The target is an HTH tetR-type domain-containing protein from Steroidobacteraceae, possibly just one domain of it. The binding site is a mostly helical surface that includes a short loop.

Target sequence: MARPIIASDEEILQAAHRVLDRRGPDAFSIAEVAAEAGLSRATIILRFRSTSALKLTLLTQVVQHFAAAIAQVPKPKGGDGLLHIAAFIGTHLHSRESSAKFFARYNANLQDPELTDLEHKRGKILLDAISAVMPKVAIEHDAAVRAFLSQLTGNIIAWLATDDQDSRRYLVLRTRDWLQLAGIRFSEELVKEFTAGSTAPIKKTSASTPARSAPRAKRRSN

Starting minibinder, 85 residues: MLTPEERRQALLAELVDAARRLIAALRDGSLDERKRALRAFLSVVARIRDRDELRSLLEEIKDVVGDSDEFDDVVELAEEMADED

Predicted structure:
Amino acid sequence: MARPIIASDEEILQAAHRVLDRRGPDAFSIAEVAAEAGLSRATIILRFRSTSALKLTLLTQVVQHFAAAIAQVPKPKGGDGLLHIAAFIGTHLHSRESSAKFFARYNANLQDPELTDLEHKRGKILLDAISAVMPKVAIEHDAAVRAFLSQLTGNIIAWLATDDQDSRRYLVLRTRDWLQLAGIRFSEELVKEFTAGSTAPIKKTSASTPARSAPRAKRRSN
Amino acid sequence: MLTPEERRQALLAELVDAARRLIAALRDGSLDERKRALRAFLSVVARIRDRDELRSLLEEIKDVVGDSDEFDDVVELAEEMADED
Repeated sequence: MARPIIASDEEILQAAHRVLDRRGPDAFSIAEVAAEAGLSRATIILRFRSTSALKLTLLTQVVQHFAAAIAQVPKPKGGDGLLHIAAFIGTHLHSRESSAKFFARYNANLQDPELTDLEHKRGKILLDAISAVMPKVAIEHDAAVRAFLSQLTGNIIAWLATDDQDSRRYLVLRTRDWLQLAGIRFSEELVKEFTAGSTAPIKKTSASTPARSAPRAKRRSN
Repeated sequence: MLTPEERRQALLAELVDAARRLIAALRDGSLDERKRALRAFLSVVARIRDRDELRSLLEEIKDVVGDSDEFDDVVELAEEMADED
């Protein structure tokens, strides 16, 4: 039995998210969404206009949720802020399967001109978060921000090739290695917090001081 | 009395007009406008009983109506309706 008059746009969008997750971007279709939602193809077309418009709405929701989530990440200046960002990203990529699906969708979106702008917006949200906490270093600020993103992205891909089930621990440890190379100070207690069991947040002790810092690096001064 | 070719050209013109109106309604119209435009389009499709003729006409109007995802989705809907016999 079709439910066109009582199905909300949000119910249809949730069905569309399930189809996209199950089928991947290449097999995504209004026919599959209609079947998943228990509605006619005509109803989906009338409500959402087209397959492309539906995909655009779905990605807009993803970007909005990402922006809201990263806004809640603690952002102390310096290496600890960068570690919080790495831990956040690792927590969001909580399984190898979900990460593989994320990258499949990401690559498909970059090949679609209408979706590319939204993926760039998602990327800018992350870059802005990194920029807000990046300390002075030996290279120009924007270059340091891009370098941090590159190590983070590269280590996500590398993690997919490992047997390690703990994406947060992996990314935090690789980020610590990068911070040491870059000469950026960070709290070893924070690293321990993010890597101790990784699936449950560990309360940071109030007695901790930076246990270790990488060699100090000056980027530039007037 | 129309020849077969004259009837085909009349159907083509009707399909082009109905498809353009439907795409415009999908882009800029209210839900009620979209419903009316969809009914009008499917009414023309229903009068084309030969599946091969319908497919041929839908392919031909693509060049006139233009490439769009709205058009592609509408064509798939028309073909689904034609298969419901």

At the site, the target presents Ile30, Arg41, Ala42, Ile45, Leu46, Arg47, Thr51 and Ser52 on helices, and Arg49 and Ser50 in the loop. Every structure and binding outcome described here is computed rather than measured. Each variant makes one edit to the reference, meaning the best binder so far, and is compared with it.

## Arginine 34 to methionine

Is any binding benefit predicted from changing arginine 34 to methionine?

Result: None. It is a large predicted liability. In binder helix 2, Arg34 lies against target Leu46 and hydrogen-bonds to its backbone. Methionine's side chain cannot donate that bond, which may be why the variant has no reliable docked position.

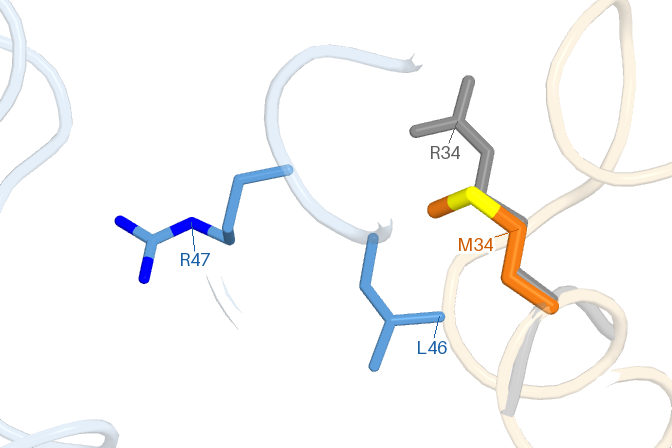
Arginine 34 to methionine, overlaid on the reference pose, with the old side chain gray, the new one orange, and target Leu46 and Arg47 blue. These views use one predicted model apiece and draw its polar contacts as dashes; the text counts only contacts that most of the models share.

## Glutamate 76 to aspartate

Does changing glutamate 76 to aspartate tighten or loosen the modelled complex?

Result: Neither; the modelled complex is about as tight. Glu76, in binder helix 4, forms a salt bridge and a backbone hydrogen bond with target Arg41, which the shorter aspartate hardly reaches. Binder Glu80 also pairs with Arg41 and may cushion the loss. The reference keeps glutamate.

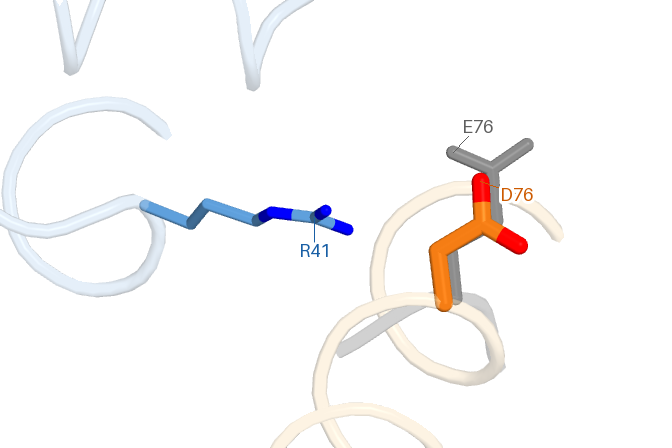
Glutamate 76 to aspartate, with target Arg41.

## Arginine 34 to phenylalanine

Is predicted binding better after changing arginine 34 to phenylalanine, or not?

Result: Not. It is predicted to be far worse, and the binder cannot be placed with confidence. Like methionine, phenylalanine offers hydrophobic bulk without a donor for the target's Leu46 backbone, suggesting that bulk alone is insufficient.

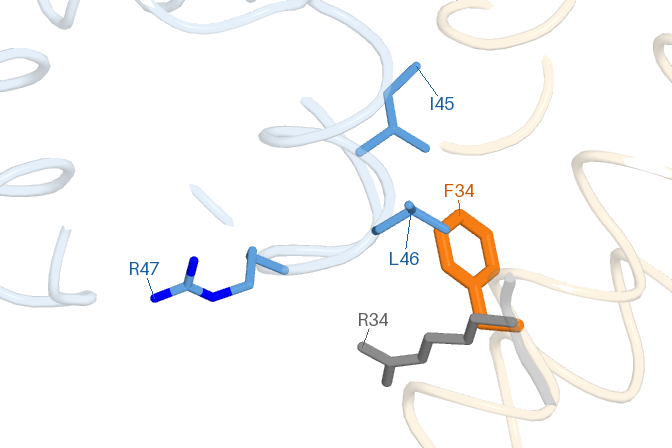
Arginine 34 to phenylalanine, overlaid on the reference pose, with target Ile45, Leu46 and Arg47.

## Leucine 31 to threonine

Is any binding benefit expected from changing leucine 31 to threonine?

Result: None. It is a predicted liability. Leu31, in binder helix 2, rests against target Leu46. The smaller, more polar threonine makes no lasting contact with the target, probably leaving that hydrophobic side chain less covered.

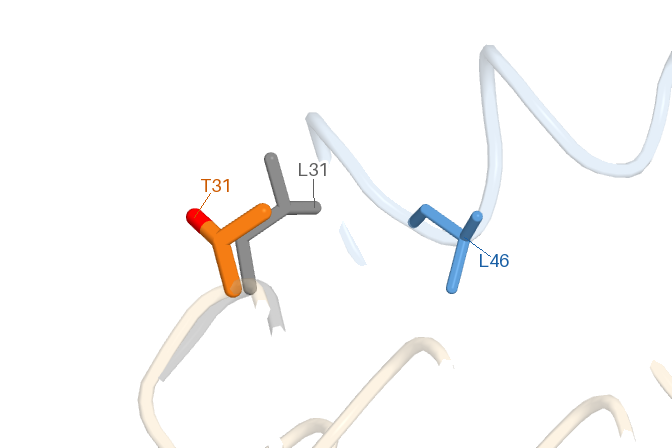
Leucine 31 to threonine, with target Leu46.

## Arginine 27 to glutamate

In the model, does changing arginine 27 to glutamate tighten or loosen the complex?

Result: It loosens the modelled complex. A negative charge near target Arg49 might seem attractive, but both side chains at this position in binder helix 1 only graze it. The contacts do not explain the loss.

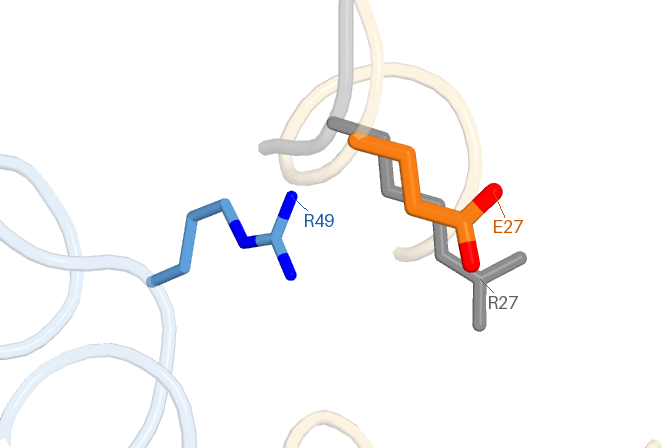
Arginine 27 to glutamate, with target Arg49.

## Leucine 26 to tryptophan

Is computed binding better after changing leucine 26 to tryptophan, or not?

Result: Not. Computed binding is far worse. Leu26, in binder helix 1, nestles against target Ile45 and Arg49. With tryptophan, no dependable binding arrangement emerges, perhaps because its double ring does not fit there.

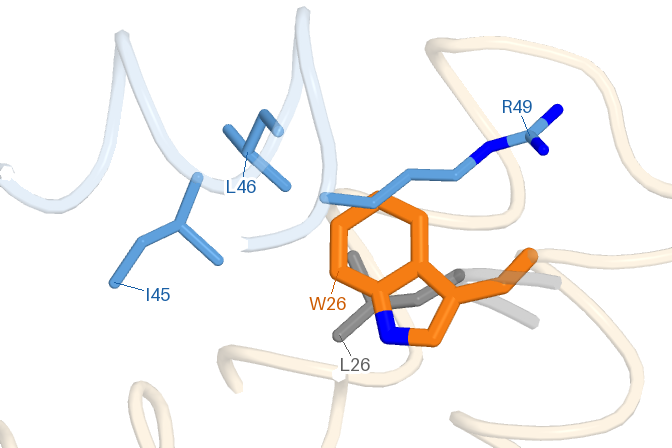
Leucine 26 to tryptophan, with target Ile45, Leu46 and Arg49.

## Leucine 38 to methionine

Is any binding benefit predicted from changing leucine 38 to methionine?

Result: Yes, a predicted benefit. From binder helix 2, Leu38 meets only target Leu46, whereas Met38 also reaches Ala42 and Ile45. Its longer, unbranched side chain seems to spread better across this nonpolar patch. This variant becomes the reference.

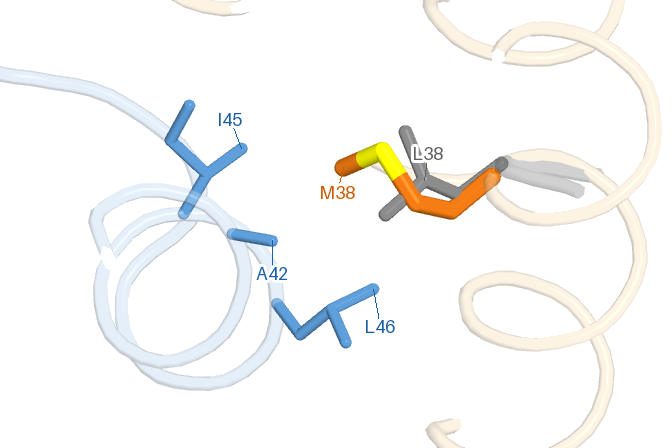
Leucine 38 to methionine, with target Ala42, Ile45 and Leu46.

## Lysine 35 to glycine

Does changing lysine 35 to glycine tighten or loosen the modelled complex?

Result: Neither; modelled binding is essentially unchanged. Both residues at this spot in binder helix 2 merely brush target Leu46. Binder Leu31 gains a contact with target Arg47, without evident net benefit. The reference keeps lysine.

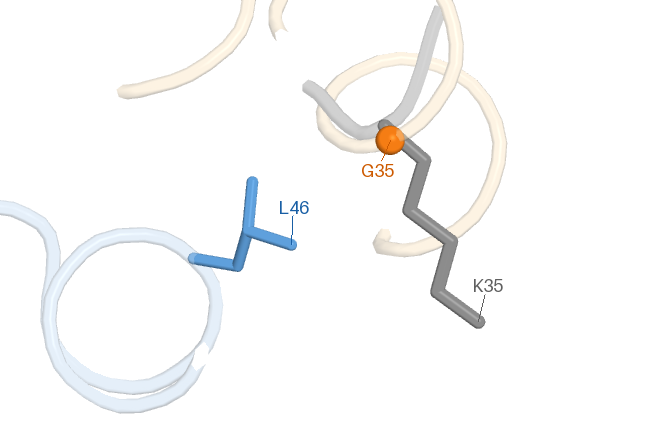
Lysine 35 to glycine, with target Leu46.

## Arginine 27 to tyrosine

Is predicted binding better after changing arginine 27 to tyrosine, or not?

Result: Not. It is predicted to be worse, although tyrosine settles against target Arg49, which arginine scarcely meets. Since glutamate also does worse, Arg27 may serve some role within the binder that the interface contacts do not reveal.

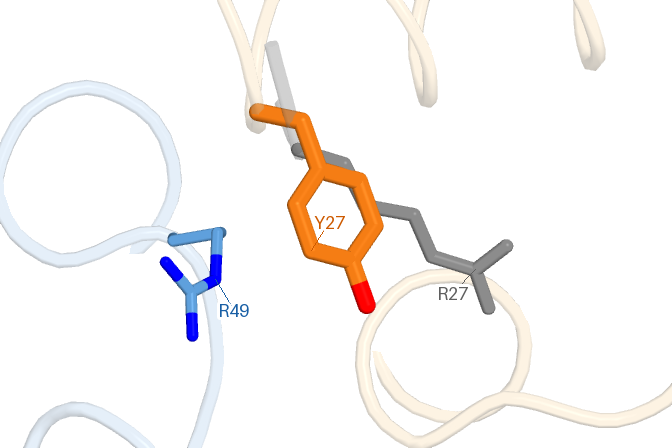
Arginine 27 to tyrosine, with target Arg49.

## Leucine 77 to methionine

Is any binding benefit expected from changing leucine 77 to methionine?

Result: No predicted benefit, and no clear harm. Either side chain in binder helix 4 covers target Arg41, Ala42 and Ile45, so methionine finds no new partner here. Binder Glu70 loses its contact with target Ser50. The reference keeps leucine.

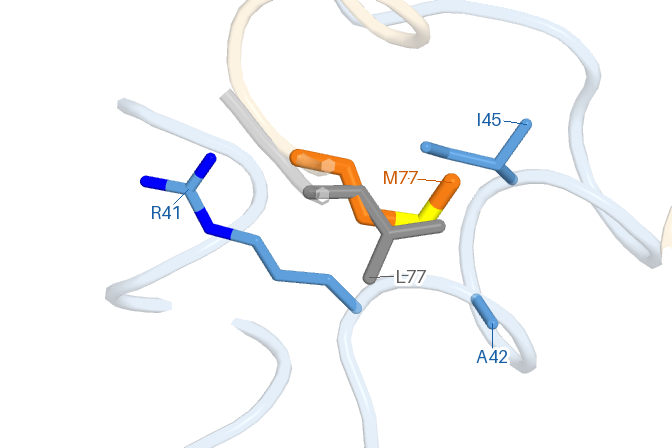
Leucine 77 to methionine, with target Arg41, Ala42 and Ile45.

## Leucine 26 to aspartate

In the model, does changing leucine 26 to aspartate tighten or loosen the complex?

Result: It greatly loosens the modelled complex. Leucine's fit against target Ile45 and Arg49 gives way to an uncertain placement of the binder. Aspartate could in principle pair with arginine, but it is a poor neighbour for isoleucine. Together with tryptophan, it suggests that both size and hydrophobicity matter here.

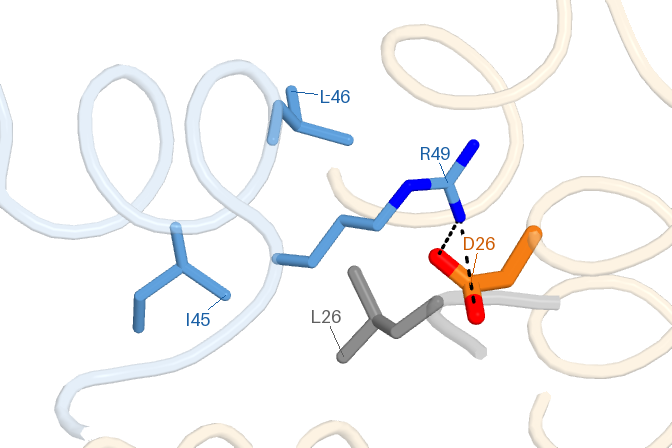
Leucine 26 to aspartate, with target Ile45, Leu46 and Arg49.

## Lysine 35 to arginine

Is computed binding better after changing lysine 35 to arginine, or not?

Result: Not better; computed binding is about the same. Arginine retains the positive charge and the marginal contact with target Leu46. As glycine is also tolerated, this side chain probably contributes little. Lysine stays.

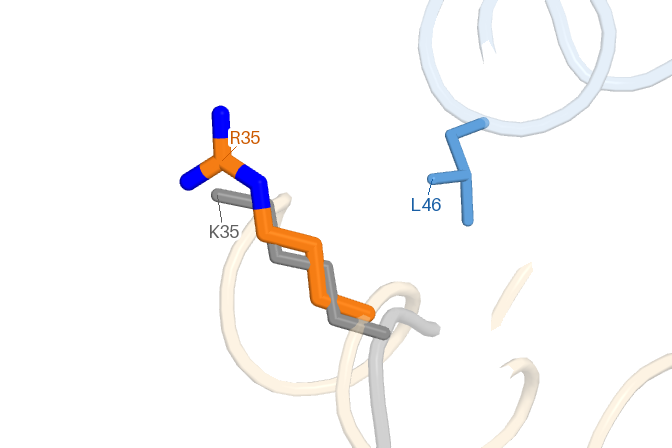
Lysine 35 to arginine, with target Leu46.

## Aspartate 69 to serine

Is any binding benefit predicted from changing aspartate 69 to serine?

Result: Yes, a predicted benefit. Asp69, in binder helix 4, touches and hydrogen-bonds to target Ser52. Serine keeps both interactions and adds hydrogen bonds to the backbone of target Thr51 and Ser52, plausibly because its compact side chain can tuck closer. This variant, which also carries Met38, becomes the reference.

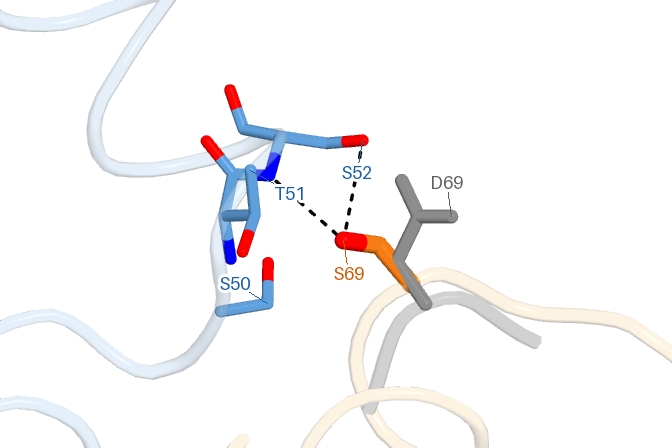
Aspartate 69 to serine, with target Ser50, Thr51 and Ser52.

## Valine 74 to leucine

Does changing valine 74 to leucine tighten or loosen the modelled complex?

Result: It tightens the modelled complex. Val74, in binder helix 4, has no consistent target contact, and leucine only just reaches target Ile45. Meanwhile, binder Asp73 loses its contact with target Ile30. These changes do not readily explain the gain, though leucine might improve the binder's internal packing. The reference now includes Leu74.

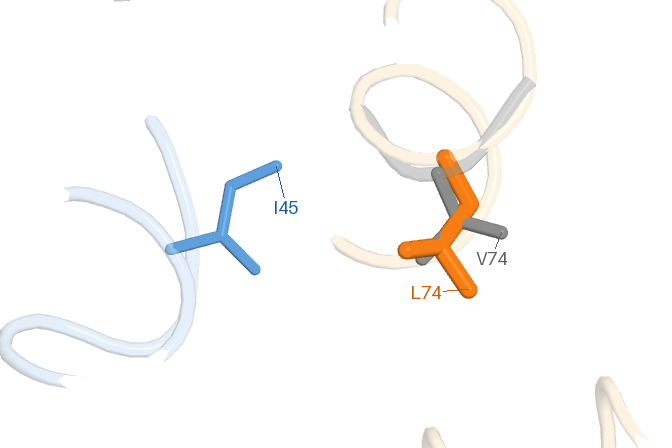
Valine 74 to leucine, with target Ile45.

## Serine 69 to asparagine

Is predicted binding better after changing serine 69 to asparagine, or not?

Result: Not. It is predicted to be worse. Asparagine still touches and hydrogen-bonds to target Ser52 but loses the bonds to the Thr51 and Ser52 backbone, and binder Glu70 slips off target Ser50. Neutral asparagine thus makes the same contacts as aspartate, suggesting that serine's advantage lies in its small size and hydroxyl rather than simply its lack of charge.

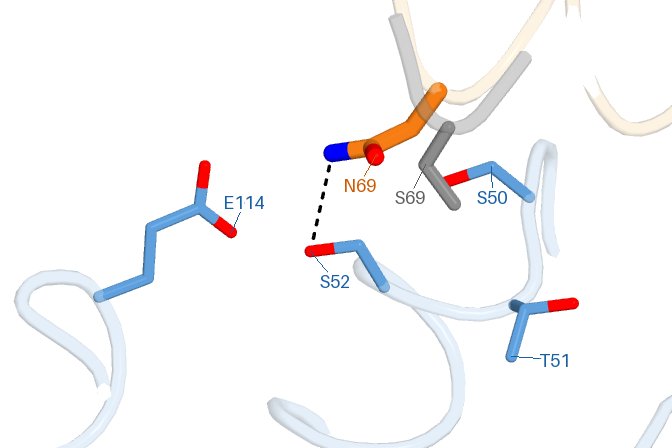
Serine 69 to asparagine, with target Ser50, Thr51, Ser52 and Glu114.

## Arginine 34 to phenylalanine, revisited

Is any binding benefit expected from changing arginine 34 to phenylalanine in the current reference?

Result: None. It is again a large predicted liability, leaving no convincing docked arrangement. The edits gained elsewhere apparently cannot replace arginine's hold on target Leu46 and its backbone.

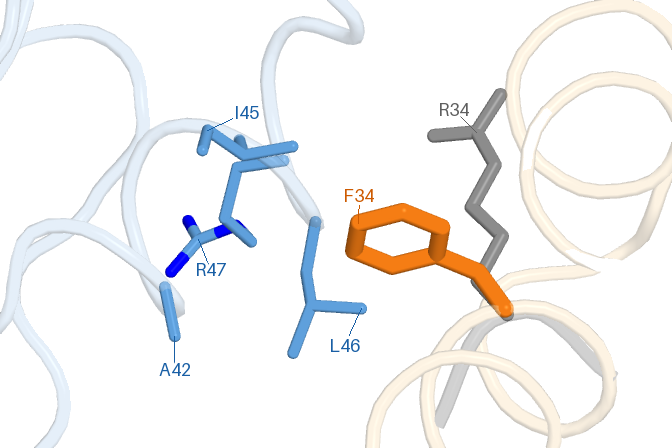
Arginine 34 to phenylalanine, overlaid on the reference pose, with target Ala42, Ile45, Leu46 and Arg47.

## Leucine 31 to tyrosine

In the model, does changing leucine 31 to tyrosine tighten or loosen the complex?

Result: Neither; modelled binding is much the same. Tyrosine preserves the contact with target Leu46 and adds one with Arg47. Set beside threonine, it suggests that covering Leu46 is what counts. The reference keeps leucine.

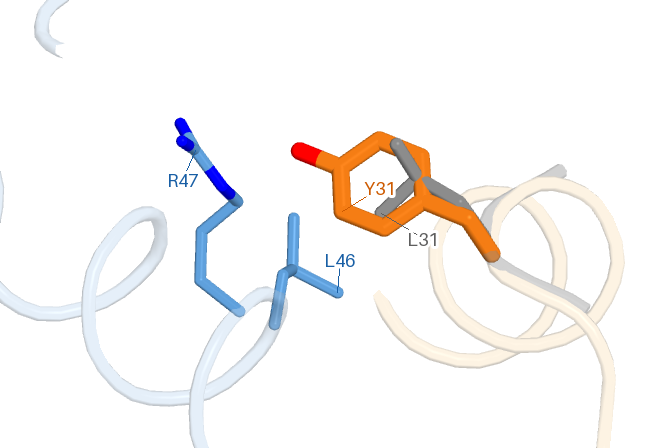
Leucine 31 to tyrosine, with target Leu46 and Arg47.

## What this target wants from a binder

The best design combines leucine 38 to methionine, aspartate 69 to serine and valine 74 to leucine. It is predicted to bind far better than the starting design, and its interface is modelled with confidence.

Final sequence: MLTPEERRQALLAELVDAARRLIAALRDGSLDERKRAMRAFLSVVARIRDRDELRSLLEEIKDVVGDSSEFDDLVELAEEMADED

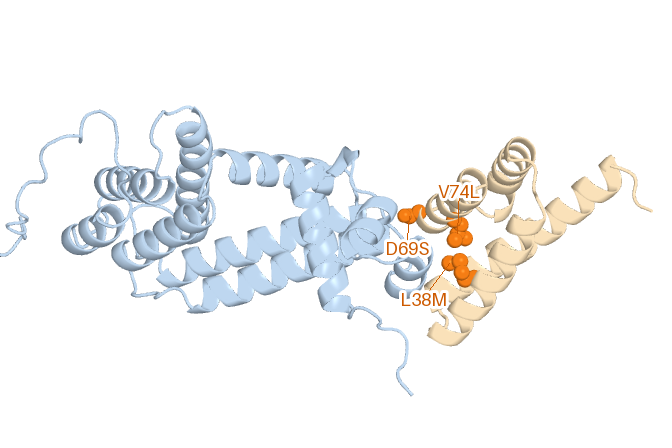
The whole final complex, with the target pale blue, the binder pale orange and the side chains that differ from the start as orange spheres.

The predictions favor hydrophobic cover over target Ala42, Ile45 and Leu46, supplied by binder Leu26, Leu31, Met38 and Leu77, with Leu74 at the margin. Tyrosine at 31 and methionine at 77 are tolerated, as are glycine and arginine at 35. Binder Arg34 appears to anchor this patch through its hydrogen bond to the target's Leu46 backbone.

Around the patch, the predictions favor polar partners, notably a small serine at binder position 69 for the backbone of target Thr51 and Ser52. Binder Glu70 pairs with target Arg49, binder Asp73 hydrogen-bonds to target Thr51, and binder Glu76 and Glu80 pair with target Arg41. Of these acidic residues only Glu76 is varied, with little effect, so their individual importance remains uncertain.

The predictions argue against a very bulky or charged residue at binder position 26, glutamate or tyrosine at 27, a small polar residue at 31, hydrophobic replacements for Arg34, and aspartate or asparagine in place of Ser69.